The target is GTP cyclohydrolase from Oxalobacteraceae, possibly a single domain of it.

Target sequence: MFIISFTYTKSASEIDPLLTAHRQYLQEHFASGSFVMSGRKVPRNGGIILVDAMERADVEAIMQEDPYFIGDVATYEITEFVPSMTAEILSSFQPVKQN

Starting binder sequence: SEHERVYEELKELMREFEKAVRKKDIKEAKAVLKKISKLITKHLKELFPEEYSEAERQIQIYINSEKPDAPFPARAIKRLGRRLKDYIEANR

Computed backbone of the complex, before any changes:
């Protein structure tokens, strides 16, 4: 699984016009199951997206569709992790078992 | 290898499935899941029986639904796909 972390590099006046398109982008990927969770950072300088994908390259392609990426209003980082431990409600993301 | 070919095909079919879902093309999404079901049944059922069984279960729920929900089969298939990827890398 993957975490997208983006950090704004532009002012609110440059970001706010992209908000509706950014929300629509999120909705499409929630509907397909690629996005699991998203939220704003605290302090509010960007966002986090939890992504379910087989390949880093698929996450990079999805990230490049973001209106915030296209509009060059944020920097992006991608972290891959294995969900080896979860709360019960997220257990479907765990690897089934080891050999 | 054959397992590498299966993995590459599974990745492509998942991209097709997700694209069909984003277009709201339920008929195409079901057709792609049928192709995924054939692929995983032929190559992965015996190798990863638990991941296979859950993926196939979620695929059949989606195919037989009037209001299918894409995250459920997508999650199960990606879990199986990651299992196959790890197997390939461990056997290089």
């Amino acid at each position: 699984m993957f975490i997208i972390s983006f950090t704004y590099t532009k002012s609110a006046s440059e970001i706010d016009p992209l908000l509706t398109a950014h929300r629509q982008y999120l909705q499409e990927h929630f509907a397909s199951g690629s996005f699991v969770m998203s939220g704003r950072k605290v302090p509010r300088n960007g966002g986090i997206i939890l992504v379910d994908a087989m390949e880093r390259a698929d996450v990079e392609a999805i990230m490049q569709e973001d209106p915030y990426f296209i509009g060059d209003v944020a920097t992006y980082e991608i972290t891959e992790f294995v969900p080896s431990m979860t709360a019960e409600i997220l257990s479907s993301f765990q690897p089934v078992k080891q050999n | 290898s054959e397992h590498e070919r299966v993995y590459e095909e599974l990745k492509e079919l998942m991209r097709e499935f997700e694209k069909a879902v984003r277009k709201k093309d339920i008929k195409e999404a079901k057709a792609v899941l049928k192709k995924i079901s054939k692929l995983i049944t032929k190559h992965l059922k015996e190798l990863f029986p638990e991941e296979y069984s859950e993926a196939e279960r979620q695929i059949q729920i989606y195919i037989n639904s009037e209001k299918p929900d894409a995250p459920f089969p997508a999650r199960a298939i990606k879990r199986l796909g990651r299992r196959l990827k790890d197997y390939i890398e461990a056997n290089r």

All structures and binding effects described here are predicted by computation, not measured in a laboratory.

## Variant 1

Would the binder mutations L10M, R75Y and R83I tighten or loosen the grip on the target?

Prediction: Loosen it. On binder helix 4, R75 hydrogen-bonds to target S92 and rests against F93. Tyrosine keeps F93 and reaches target G33, but gives up S92. I83 trades a hydrogen bond to target N99 for contact with V96, while M10, on helix 1, only grazes target M54. The lost polar contacts may be the cost, and the starting design remains the parent sequence.

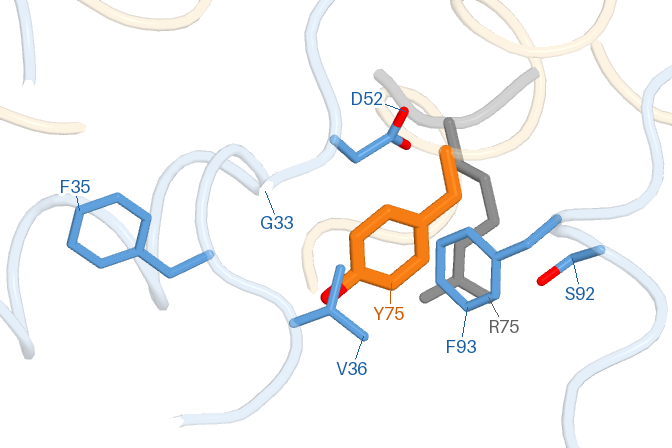
R75Y near target G33, S92 and F93, with the old side chain gray, the new one orange and target residues blue. In every panel, a dashed line is a polar contact in that particular model; some don't hold up in repeat predictions, and the text doesn't count them.

## Variant 2

Is there any binding benefit from R15T, V21K and R75V?

Prediction: None. Together they are a serious liability. Threonine is short and uncharged, and cannot replace the salt bridge from R15 on helix 1 to target D58. V75 touches target F93 but no longer holds S92. K21 adds a hydrogen bond to the backbone of target S32, apparently too little to compensate.

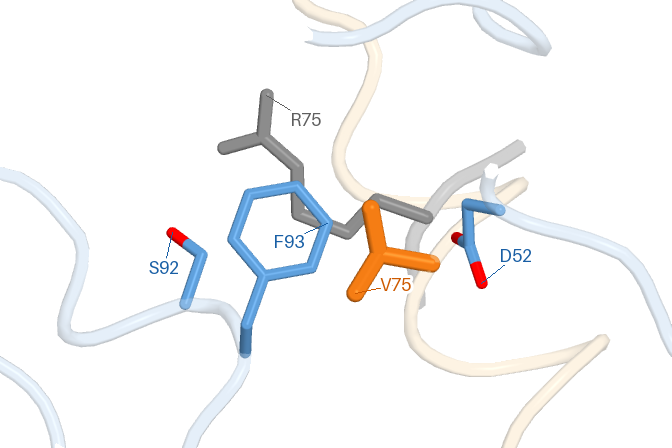
R75V beside target D52, S92 and F93.

## Variant 3

What is the binding consequence of R15H with R79Y?

Prediction: Decline. H15 still hydrogen-bonds to target D58, but histidine is mostly neutral and the salt bridge goes. On helix 4, Y79 keeps arginine's bond to the target's Q94 backbone, adds one to P95 and leaves V96. Both positions stay engaged, so the loss of positive charge is a plausible cause.

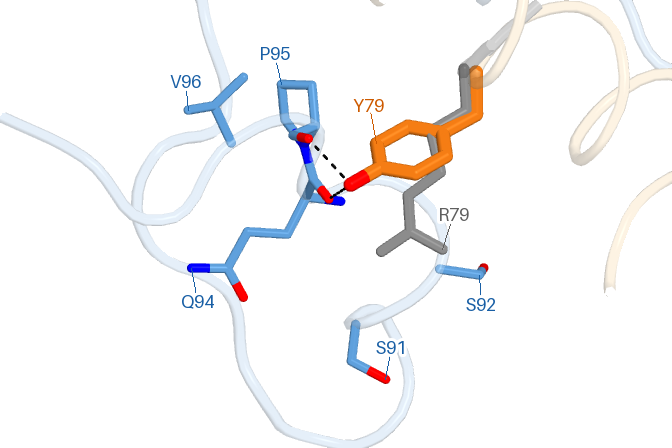
R79Y alongside target Q94, P95 and V96.

## Variant 4

Are E18R and K85N likely to strengthen binding?

Prediction: No, they probably weaken it. E18, on helix 1, lies against target S32 and hydrogen-bonds to S34, whereas the longer arginine turns to target I62. At the far end of helix 4, N85 loses lysine's salt bridge to target E55 and finds no lasting partner. Either loss could be responsible.

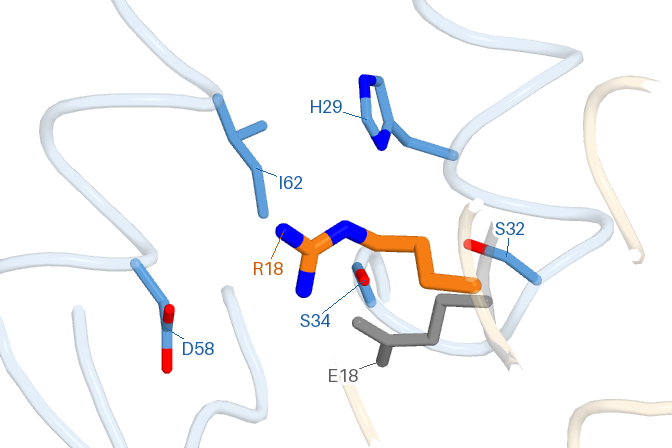
E18R among target S32, S34 and I62.

## Variant 5

Would A74Y, R82G and K85V tighten or loosen the binder's hold?

Prediction: Loosen it greatly. No reliable bound arrangement emerges, so the new contacts are unknown. In the parent sequence, A74 just brushes target S32, while R82 and K85 pair with target D52 and E55. The mutations add bulk, remove positive charge and put a flexible glycine in helix 4, any of which might unsettle the interface.

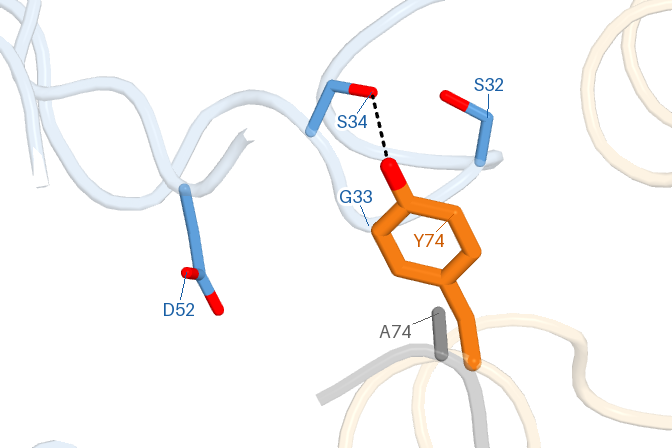
A74Y near target S32, G33 and S34.

## Variant 6

Does binding benefit from R15K and R75H?

Prediction: No, the pair is a liability. K15 preserves the salt bridge to target D58. H75 stays against target F93, touches G33 and hydrogen-bonds to D52 in place of S92. Suspicion falls more on position 75, where the partners change, although the two mutations are not separated.

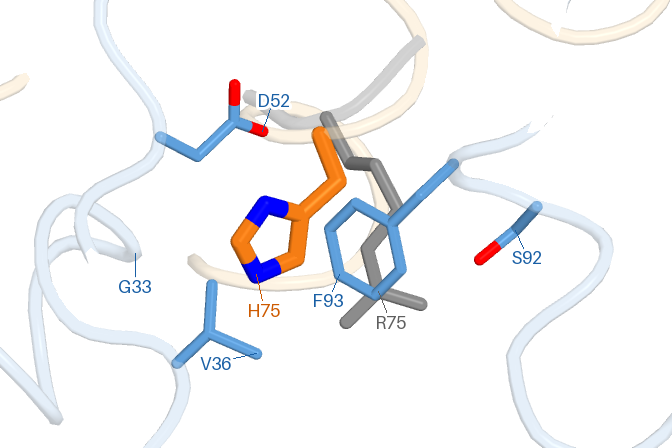
R75H among target G33, D52, S92 and F93.

## Variant 7

In a word or two, what happens to binding with L10Y and K78A?

Prediction: Steep decline. K78, on helix 4, lies along target D52, A53 and M54 and hydrogen-bonds to the D52 backbone. Alanine has neither the reach nor the amino group for this, and scarcely meets that loop. Y10 contacts target M54 as leucine does, which makes the shortened side chain at 78 the likelier cause.

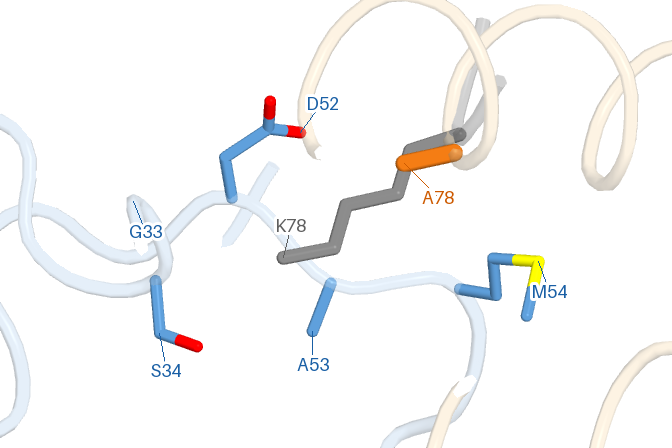
K78A facing target D52, A53 and M54.

## Variant 8

Is the combination of E51L, R75Y and K78Y likely to strengthen binding?

Prediction: No, it probably weakens it a great deal. L51, on helix 3, retains the contact with target V96. Y78 covers the same loop residues as lysine but lacks the bond to the target's D52 backbone, and Y75 again drops target S92. Nonpolar contact seems a poor substitute for these long, charged hydrogen-bond donors.

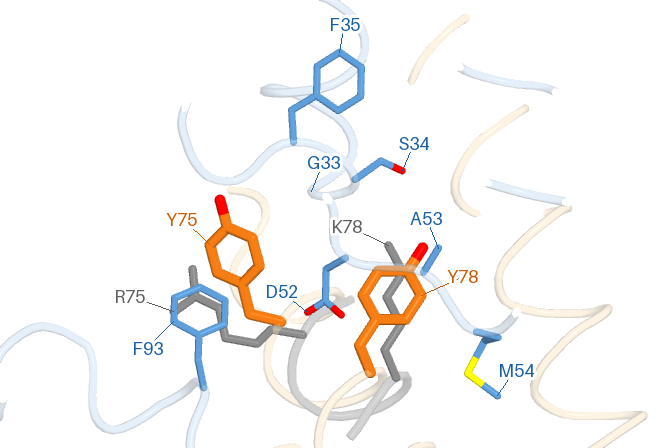
K78Y and R75Y near target G33, D52, A53, M54 and F93.

## Variant 9

Would L10F, R79S and K85L make the grip tighter or looser?

Prediction: Much looser. F10 maintains contact with target M54, but S79 falls away from target Q94 and V96, and L85 cannot form lysine's salt bridge to target E55. Binder R15 also loses target D58. New salt bridges from binder R75 and R82 do not appear to repay these losses.

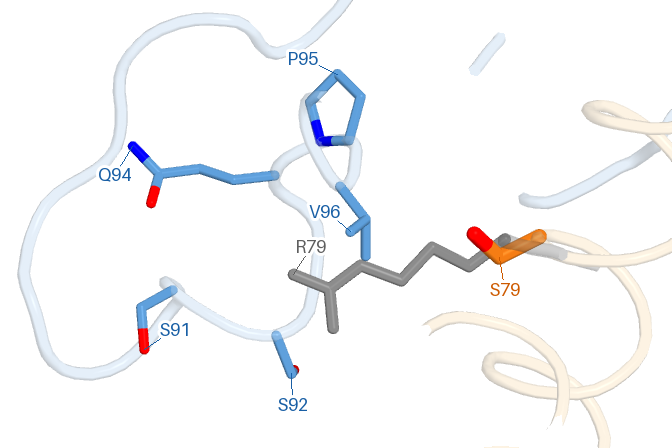
R79S near target Q94, P95 and V96.

## Variant 10

Is any binding benefit expected from K11R, K34A and G81A?

Prediction: Yes, a benefit. On helix 1, K11 pairs with target E55. Arginine spreads across target M54, E55 and D58, moving the salt bridge to D58. On helix 4, alanine's methyl group rests on target M54, which glycine hardly reaches, and alanine also suits a helix better. Binder position 34, on helix 2, has no stable target contact either way. Fuller coverage of M54 is a reasonable explanation, though no single mutation can take the credit. This variant becomes the parent sequence.

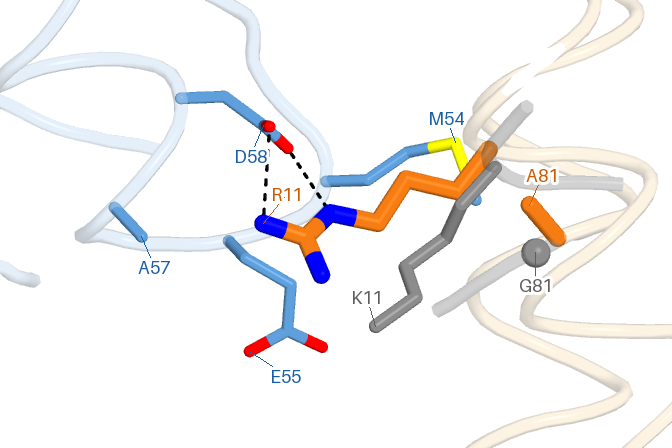
K11R and G81A around target M54, E55 and D58.

## Variant 11

Briefly, what is the binding consequence of R11P, M14E and R22Q?

Prediction: Sharp decline. P11 keeps only target M54, losing E55 and D58, and proline may distort helix 1. E14 replaces methionine with a charged group against the nonpolar target M54. Farther along the helix, Q22 hydrogen-bonds to target H29 and S32 but forfeits arginine's salt bridges to E28 and E65. All three mutations could contribute.

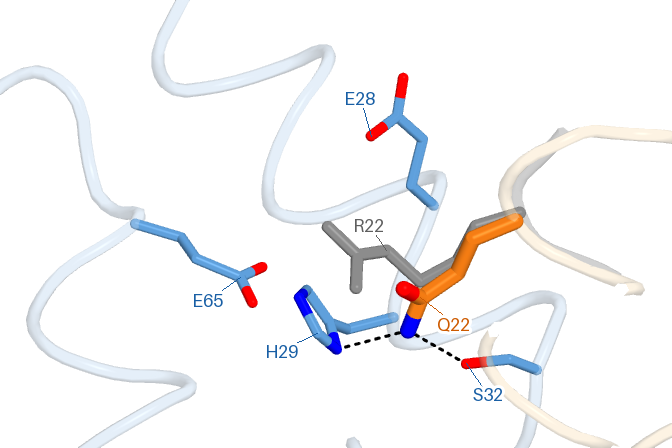
R22Q among target E28, H29, S32 and E65.

## Variant 12

Are R11L and R15K likely to improve binding?

Prediction: No, they probably weaken it considerably. K15 still pairs with target D58, but L11 touches only M54 and abandons the target's acidic E55 and D58. Binder Y7 also loses its bond to the target's M54 backbone. Leucine is compatible with a helix, so position 11 seems to need charge and reach as well as a sound backbone.

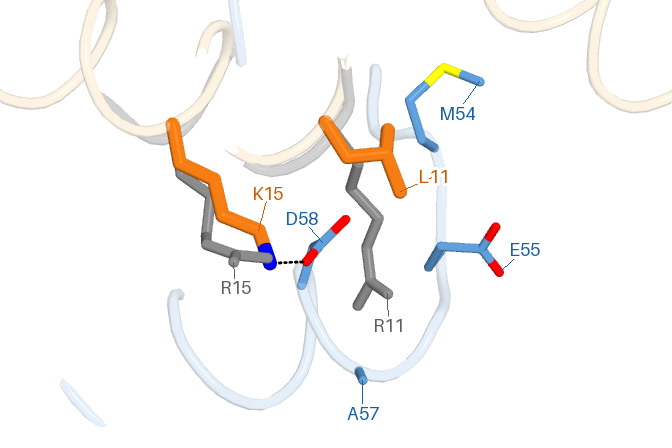
R11L and R15K facing target M54, E55 and D58.

## Variant 13

Would Y7D, R22M and R75Y tighten or loosen the hold on the target?

Prediction: Loosen it markedly. Y7, early in helix 1, leans on target M54 and E55, hydrogen-bonding to the backbone of the first and also to the second. Aspartate holds neither and brings negative charge toward an acidic patch. M22 lies against target E28, H29 and S32 without salt bridges. Y75 widens its contact from target F93 to G33 and S92, seemingly without offsetting the damage.

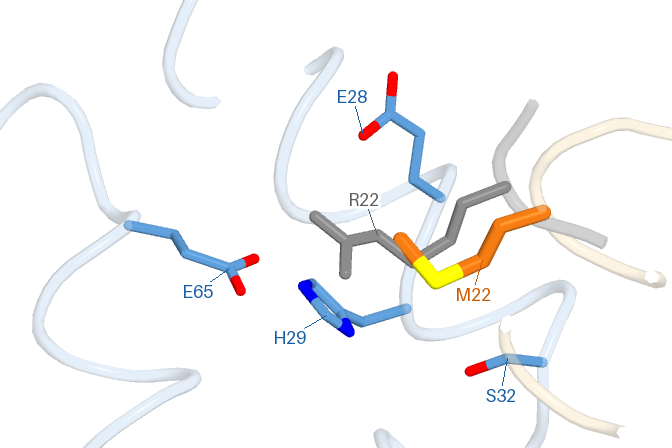
R22M beside target E28, H29, S32 and E65.

## Variant 14

Does binding gain anything from Y7K, P71L and R79Q?

Prediction: Nothing. The set is a major liability. K7 forms a salt bridge with target E55 but loses the ring's contact with M54. P71, near the start of helix 4, sits against target A31 and G33, and leucine leaves both. Q79 keeps arginine's bonds to the target's S92 and Q94 backbone and adds F93. The lost packing may be to blame, as may the missing charge at 79.

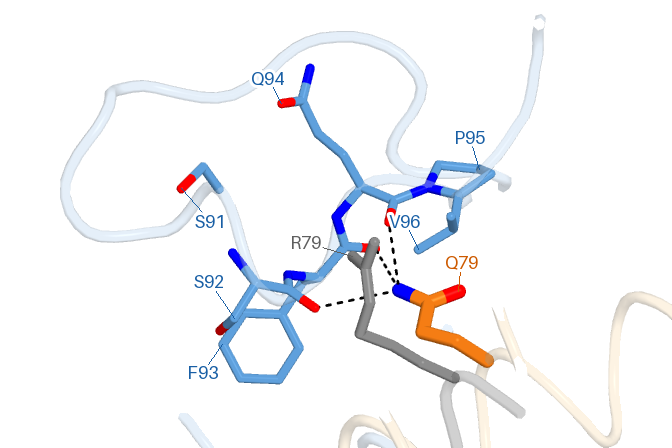
R79Q along target S92, F93 and Q94.

## Variant 15

How would you sum up the binding effect of R15K, R79A and A81P?

Prediction: Severe decline. K15 again holds target D58, but A79 cannot make arginine's bonds to the target's S92 and Q94 backbone. P81 still touches target M54, yet proline lacks the backbone NH that a helix needs and may bend helix 4.

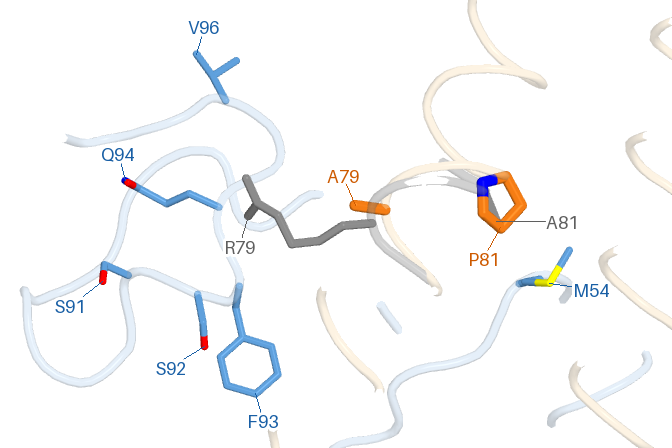
R79A and A81P near target M54, S92 and Q94.

## Variant 16

Are R22F, E51W and R79Q likely to make binding stronger?

Prediction: No, probably far weaker. F22 touches target E28 but loses H29 and the salt bridges to E28 and E65. W51 keeps target V96 and extends to Q98, and Q79 preserves the bonds to the target's S92 and Q94 backbone. Removing two arginines plausibly costs more than the extra aromatic surface returns.

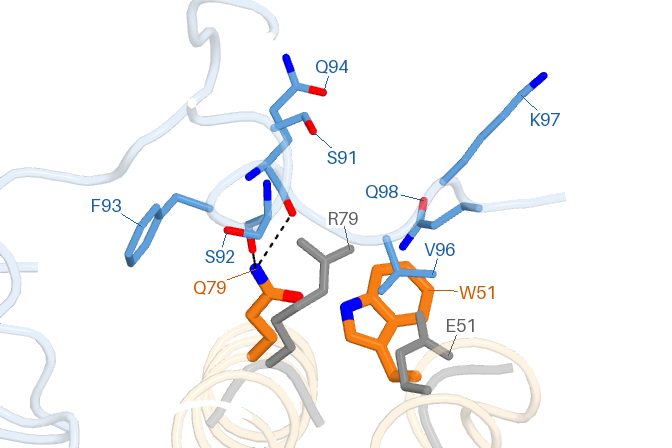
R79Q and E51W near target S92, Q94, V96 and Q98.

## Variant 17

Would E51R and R82N tighten or loosen the grip?

Prediction: Tighten it. E51 only rests against target V96, whereas arginine can donate hydrogen bonds and reaches the target's Q94 and P95 backbone. N82 gives up the salt bridge to target D52 and settles against P95. Binder R79 takes over D52 and shifts its backbone bonding to target F93. This exchange may explain the gain, since D52 keeps a partner while helix 3 acquires a polar hold. Both mutations enter the parent sequence.

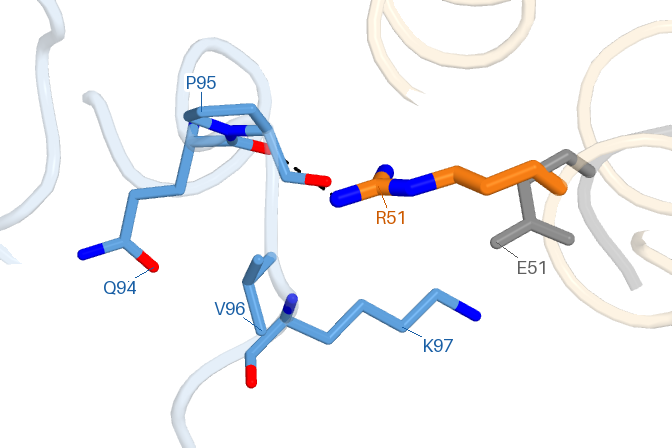
E51R beside target Q94, P95 and V96.

## Variant 18

Is there a binding benefit from A70V, R75N and K78R?

Prediction: None. They are a heavy liability. V70, on helix 4, loses alanine's contact with target S32. N75 touches target S92 but loses the hydrogen bond to it and the contact with F93. R78 keeps the bond to the target's D52 backbone and adds a salt bridge to D52 and a bond to the G33 backbone. The losses at 70 and 75 may outweigh those gains, but the contacts alone do not explain so large a drop.

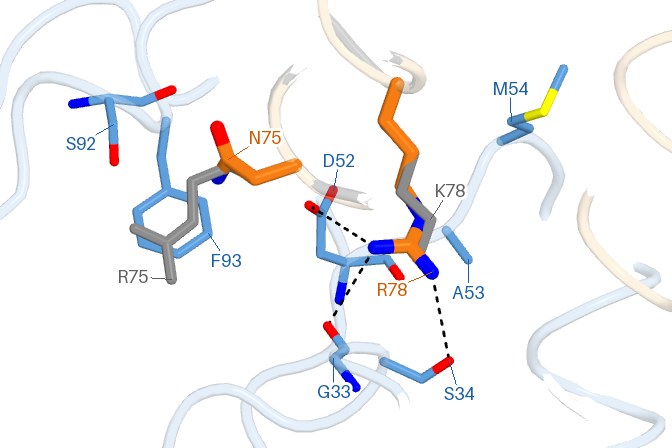
K78R and R75N near target G33, D52, S92 and F93.

## What the predictions favor

The best design is variant 17, which carries K11R, K34A, E51R, G81A and R82N. It is predicted to bind far better than the starting design, with a confidently modelled interface.

Final binder sequence: SEHERVYEELRELMREFEKAVRKKDIKEAKAVLAKISKLITKHLKELFPERYSEAERQIQIYINSEKPDAPFPARAIKRLANRLKDYIEANR

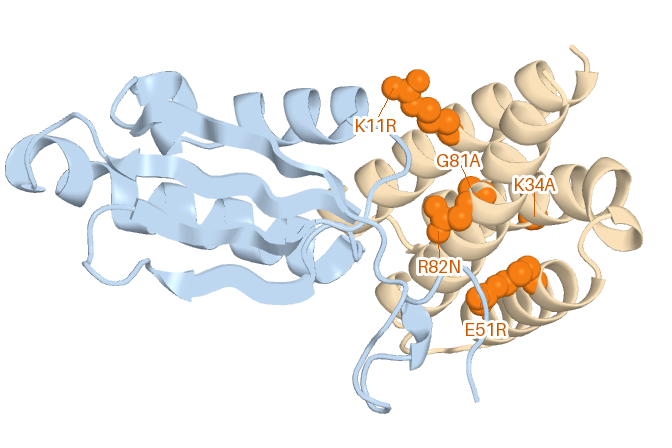
The whole final complex, with the target pale blue, the binder pale orange and side chains that differ from the start as orange spheres.

Because the mutations come in groups, preferences at single positions are inferences. The predictions favor positive side chains facing the target's acidic residues: binder R11 and R15 at D58, K85 at E55, R79 at D52, and R22 near E28. Target M54 appears to want nonpolar cover, supplied by binder Y7, M14, A81 and the stem of R11.

Long hydrogen-bond donors suit the target's exposed backbone, with binder K78 at D52, R79 at F93, and R51 at Q94 and P95. Binder R75 holds target S92 and F93, and every variant replacing it fares worse. Around target A31 to S34, the favored arrangement is compact V21, A70 and P71 on the binder, with E18 as a polar partner. Binder position 82 can do without its charge, at least alongside R51.

The predictions argue against prolines inside the contacting helices, acidic residues facing target M54 and E55, and exchanging the long basic side chains that carry the interface for short or nonpolar ones.